# Changing a minibinder against molybdenum cofactor biosynthesis protein B

The target was bacterial molybdenum cofactor biosynthesis protein B.

Target sequence: MKAAVLTLSDKGARGEREDGSGPALQNWLAAHEVAIVKSAIVADEHEEIVSILKEWADSGGVDLILTTGGTGVSPRDVTPEATMAVLDRVIPGFGEVMRARSLEKTPHAMISRAIAGIRGRSLIINLPGSPKGAVENIEAVWPAVPHAVEKIQGSTRDCAAPPR

Starting binder sequence: QKKKLKVTSELYDKKTKELLAEEVLEFPASKFNPTYQYLKDLGLENIGGYEFIRISKGTINKTRFELIN

All structures and binding effects described here were predicted by computation, and none was measured in an experiment.

## 1. Variant I55Q

Ile55, on the binder's third strand, formed a backbone hydrogen bond with target Ile41 and rested against target Val42. Changing it to glutamine was predicted to weaken binding, so the starting design remained the parent sequence. The complex could not be modelled reliably, but a polar amide may be a poor partner for the nonpolar valine.

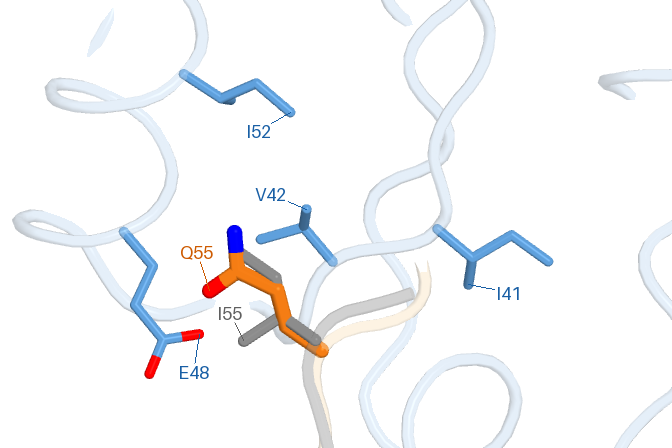
I55Q beside target Ile41, Val42, Glu48 and Ile52, with the old side chain gray, the new one orange and target residues blue. Throughout, dashed lines are the polar contacts of just the one model drawn; only those that persist from model to model count as bonds in the text.

## 2. Variant R54M

On the same strand, binder Arg54 donated a hydrogen bond to the backbone of target Gly12. The methionine variant was predicted to bind far worse and was dropped. No dependable arrangement emerged, though the loss of that hydrogen bond, which methionine's side chain cannot donate, is a plausible cause.

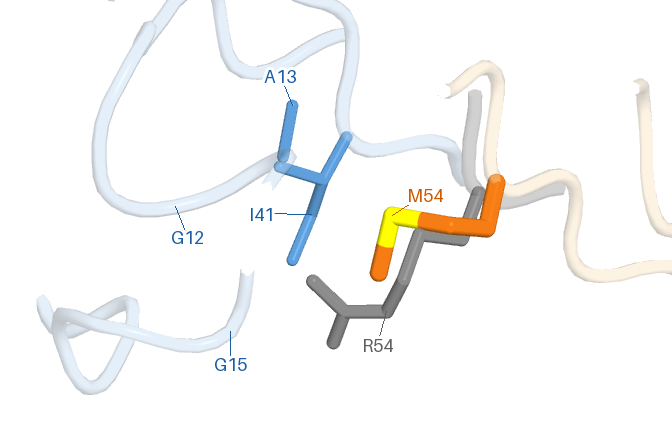
R54M near target Gly12, Ala13, Gly15 and Ile41.

## 3. Variant L42I

Leu42, in the binder's first helix, lay against target Gln26. Isoleucine was predicted to strengthen binding, and this variant became the parent sequence. Ile42 kept the Gln26 contact and also met target Ile36, through both packing and a backbone hydrogen bond. Branching closer to the backbone may have let the helix settle against the target.

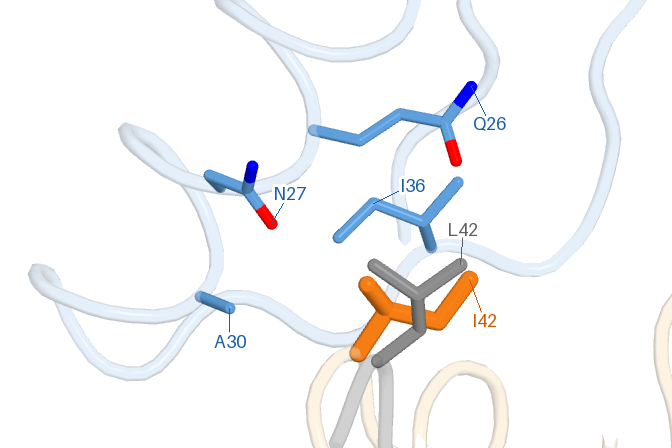
L42I with target Gln26, Asn27, Ala30 and Ile36.

## 4. Variant I47V

Binder Ile47 sat in a loop, touching target Ala35 and Val37. Shortening it to valine was predicted to be advantageous, and the change joined L42I in the parent sequence. Val47 contacted target Lys2 and Val37, suggesting that a smaller branched group fitted more comfortably. The gain came even though binder Lys14 stopped packing against target Glu48 and binder Lys62 lost its salt bridge to target Glu55.

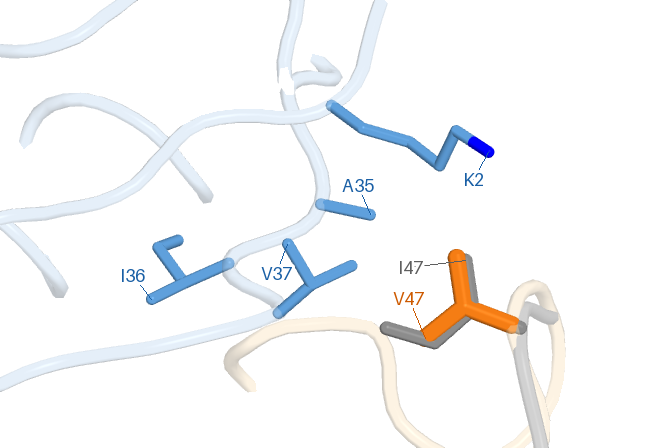
I47V among target Lys2, Ala35, Ile36 and Val37.

## 5. Variant K14Y

Lys14, in a binder loop, still formed a salt bridge with target Glu48. Tyrosine was predicted to be tolerated, with no clear gain, and was not kept. It packed against Glu48, as did binder Ile55, and the binder's Lys62 salt bridge returned. These contacts may have offset the lost charge pair.

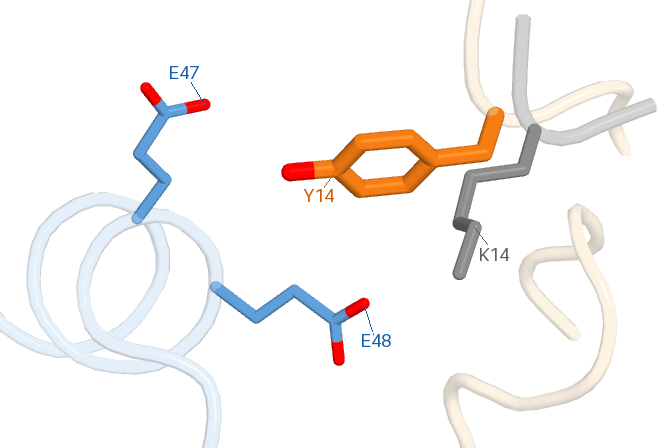
K14Y next to target Glu47 and Glu48.

## 6. Variant K14H

Histidine next replaced the same binder lysine that paired with target Glu48. The variant was predicted to bind about as well as the parent sequence, which stayed unchanged. His14 touched Glu48 and hydrogen-bonded to it, so a salt bridge seemed to be only one of several acceptable ways to meet this glutamate.

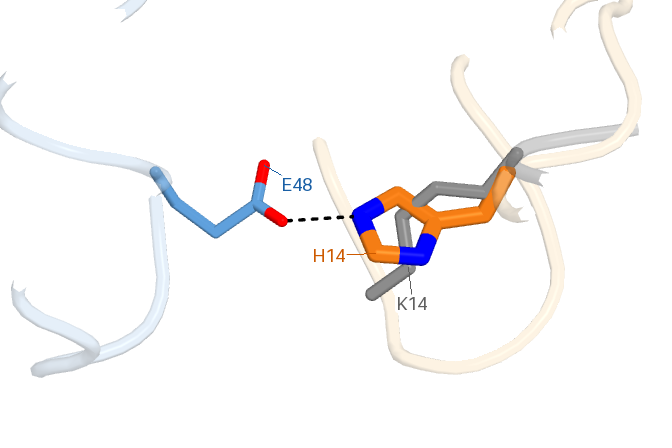
K14H next to target Glu48.

## 7. Variant R54Y

Binder Arg54, hydrogen-bonded to the backbone of target Gly12, became tyrosine. This was predicted to be damaging, and arginine stayed. Tyr54 hydrogen-bonded to the target backbone at Gly12, Ala13 and Gly15 and lay against Ala13 and Ile41. The binder regained its Lys62 salt bridge but lost the hydrogen bond from its Ser56 to target Ala13. These richer contacts did not readily explain the outcome.

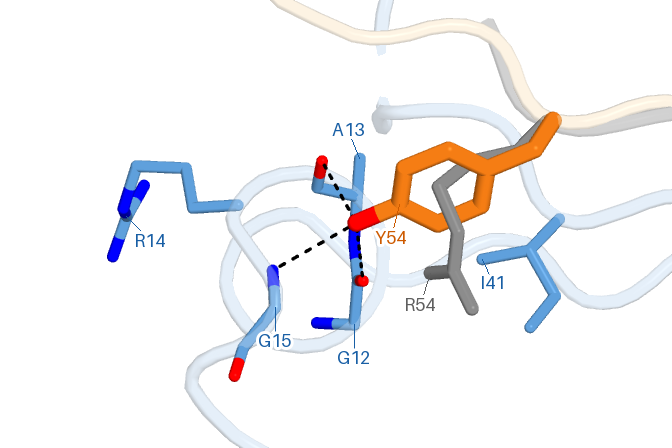
R54Y with target Gly12, Ala13, Arg14, Gly15 and Ile41.

## 8. Variant V47L

Leucine replaced binder Val47, the loop residue touching target Lys2 and Val37. The change was predicted to weaken binding greatly and was discarded. Leu47 contacted target Ala35, Ile36 and Val37 but not Lys2, and binder Ile42 lost its backbone hydrogen bond to target Ile36. A larger side chain that branches farther out may have displaced this part of the binder.

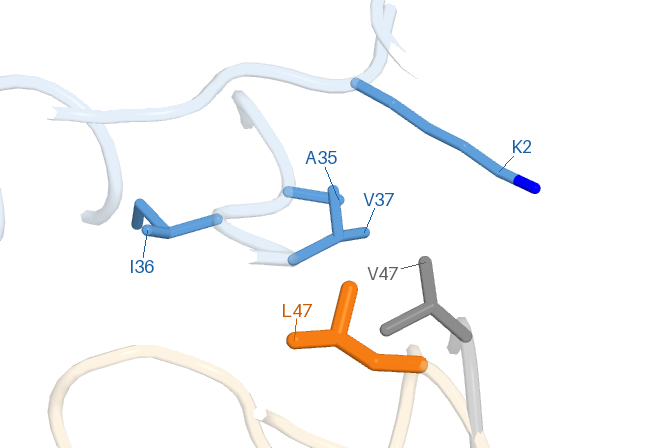
V47L among target Lys2, Ala35, Ile36 and Val37.

## 9. Variant F52L

Phe52, on the binder's third strand, covered Ser39, Ala40 and Ile41 of a target strand. With leucine there, the design was predicted to bind far worse, so phenylalanine was retained. Leu52 reached only Ser39, although the binder's Lys62 salt bridge reappeared. The broad, flat ring probably covered the strand in a way leucine could not.

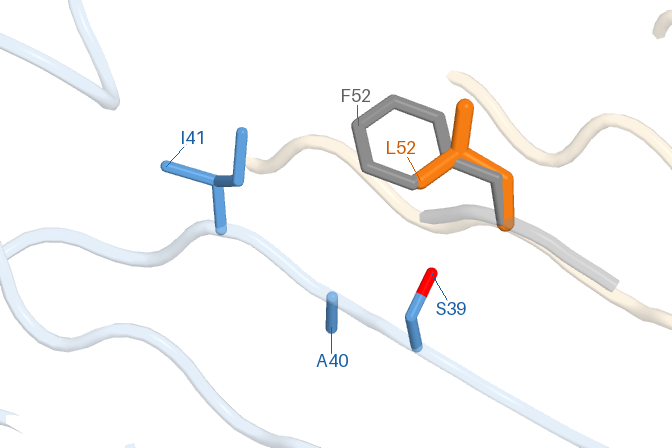
F52L opposite target Ser39, Ala40 and Ile41.

## 10. Variant Y50M

Binder Tyr50, also on the third strand, lay along target Ile36, Val37, Lys38 and Ser39 and hydrogen-bonded to Ser39. Methionine was predicted to weaken binding and was not adopted. Met50 touched only Ile36, and binder Phe52 lost contact with target Ala40 and Ile41. These losses apparently outweighed any relief from binder Glu51 no longer sitting near the like-charged target Glu55.

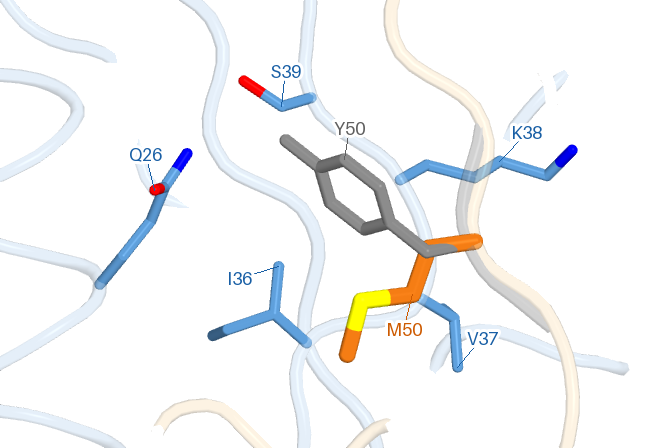
Y50M with target Gln26 and Ile36 through Ser39.

## 11. Variant I55F

Phenylalanine replaced binder Ile55, which bonded to the backbone of target Ile41 and touched target Val42. The change was predicted to be tolerated without improving binding, leaving the parent sequence as it was. Phe55 kept both contacts and reached target Glu48. Elsewhere in the binder, Lys14 packing and the Lys62 salt bridge returned, while the Ser56 hydrogen bond disappeared. Together with the glutamine variant, this suggested that nonpolar character mattered more here than exact shape.

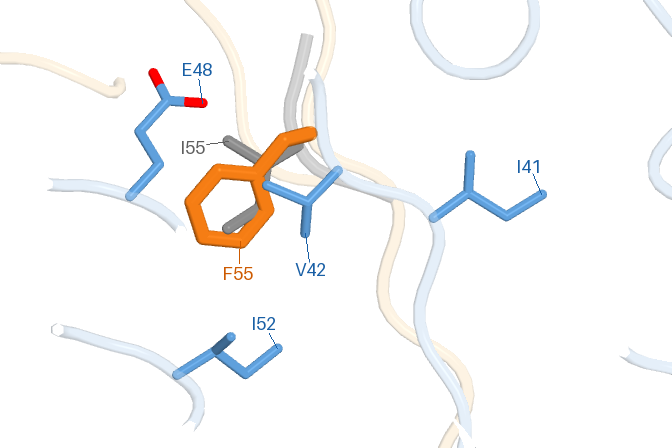
I55F beside target Ile41, Val42, Glu48 and Ile52.

## 12. Variant I42V

Binder Ile42 contacted target Gln26 and Ile36 and shared a backbone hydrogen bond with the latter. Trimming it to valine was predicted to be severely damaging, and isoleucine stayed. The variant could not be placed on the target with any certainty. Since valine also branches near the backbone, isoleucine's extra reach probably mattered as well.

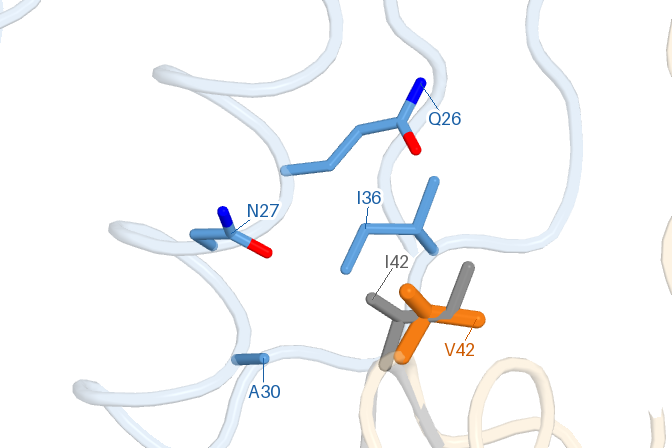
I42V with target Gln26, Asn27, Ala30 and Ile36.

## 13. Variant D41S

Asp41, in the binder's first helix, only grazed target Ala30. The serine variant was predicted to bind better and became the parent sequence, now carrying D41S/L42I/I47V. Ser41 was just as peripheral, while binder Lys62 regained its salt bridge with target Glu55. That bridge had also appeared in variants that were no better, so the contacts left the gain unexplained.

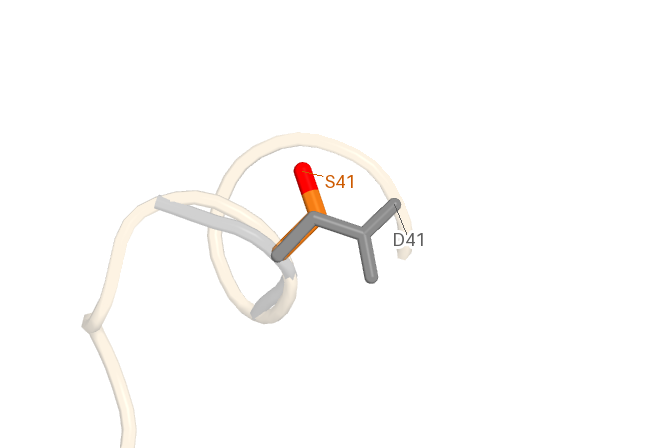
D41S on the binder, with no target residue near enough to draw.

## 14. Variant R54E

Glutamate reversed the charge of binder Arg54, the hydrogen-bond partner of target Gly12. This was predicted to weaken binding and was not carried forward. Glu54 merely brushed target Gly12 and Ile41, and binder Ser56 lost its bond to target Ala13, though binder Lys14 packed against target Glu48 again. A carboxylate cannot donate a hydrogen bond to a backbone carbonyl, which may have contributed.

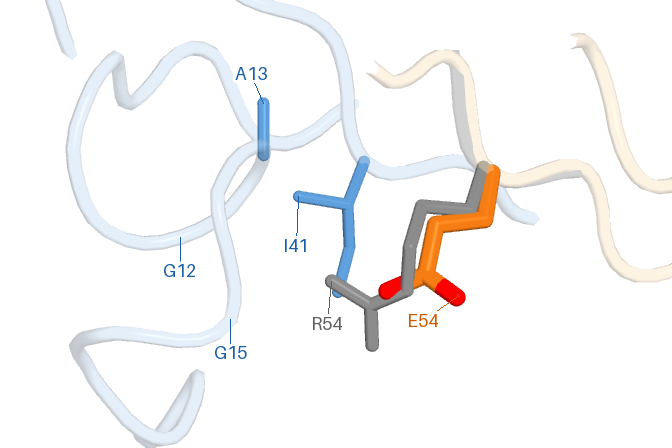
R54E near target Gly12, Ala13, Gly15 and Ile41.

## 15. Variant R54Y

Binder Arg54, still bonded to target Gly12, was changed to tyrosine again, now alongside Ser41. The variant was predicted to bind far worse than the parent sequence and was set aside. It yielded no trustworthy model of the complex. Taken with methionine and glutamate, this suggested that the site favored arginine's combination of reach, positive charge and hydrogen-bond donors.

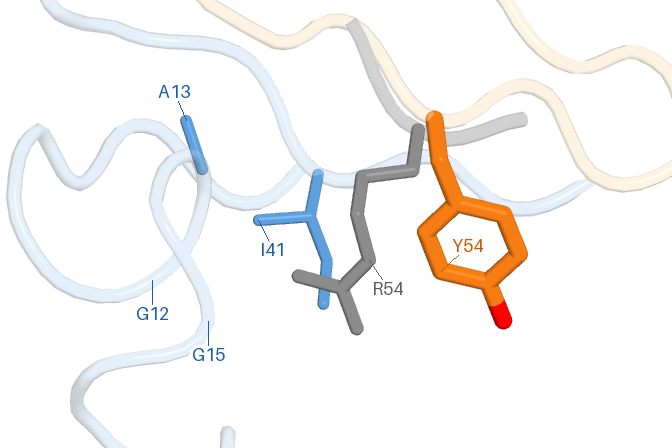
R54Y laid onto the earlier design's pose, near target Gly12, Ala13, Gly15 and Ile41.

## 16. Variant V47L

In the current parent sequence, binder Val47 touched target Lys2, Ala35 and Val37. Leucine was again predicted to be highly damaging, so valine remained. Leu47 kept only the Ala35 contact, supporting the idea that this loop needed a compact side chain.

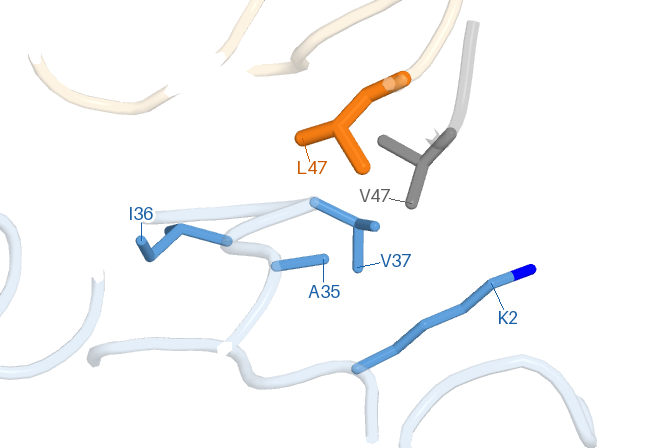
V47L beside target Lys2, Ala35, Ile36 and Val37.

## 17. Variant Y50M

Binder Tyr50 still spanned target Ile36 through Ser39 and hydrogen-bonded to Ser39. With methionine, the design was once more predicted to bind worse and was dropped. Met50 reached only Ile36 and Val37. Binder Ile42 gained contact with target Ala30, but the Lys62 salt bridge was lost and binder Phe52 again left target Ala40 and Ile41. The tyrosine therefore probably helped seat the neighboring ring.

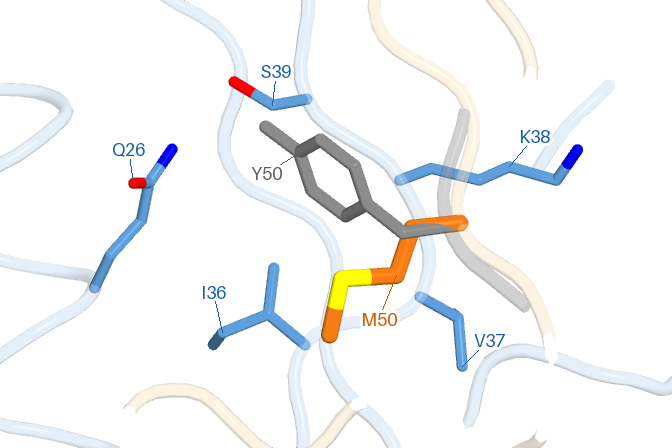
Y50M alongside target Gln26, Ile36, Val37, Lys38 and Ser39.

## The final design and what the target favors

The best design carried D41S/L42I/I47V. It was predicted to bind far better than the starting sequence, and its interface was modelled with confidence.

Final binder sequence: QKKKLKVTSELYDKKTKELLAEEVLEFPASKFNPTYQYLKSIGLENVGGYEFIRISKGTINKTRFELIN

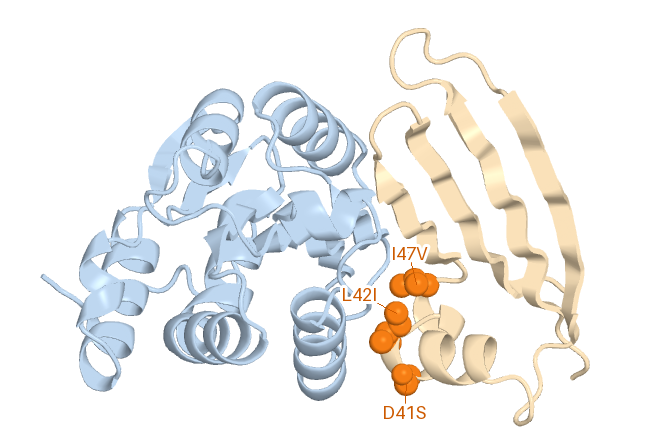
The whole final complex, with the target pale blue, the binder pale orange and the side chains changed by D41S/L42I/I47V as orange spheres.

The predictions favored a binder strand whose backbone, at Glu51, Ile53 and Ile55, paired with target Val37, Ser39 and Ile41. Along that binder strand they preferred aromatic rings at 50 and 52, arginine at 54 to reach the target backbone at Gly12, and a nonpolar side chain at 55. Beside the strand, fine differences in shape mattered: isoleucine did best at binder position 42 and valine at 47. Serine was preferred to aspartate at 41 for unclear reasons, while position 14 accepted lysine, tyrosine or histidine opposite target Glu48.

In the binder, the predictions argued against methionine at 50, leucine at 47 or 52, valine at 42, glutamine at 55 and every replacement tried for Arg54, even one that added contacts.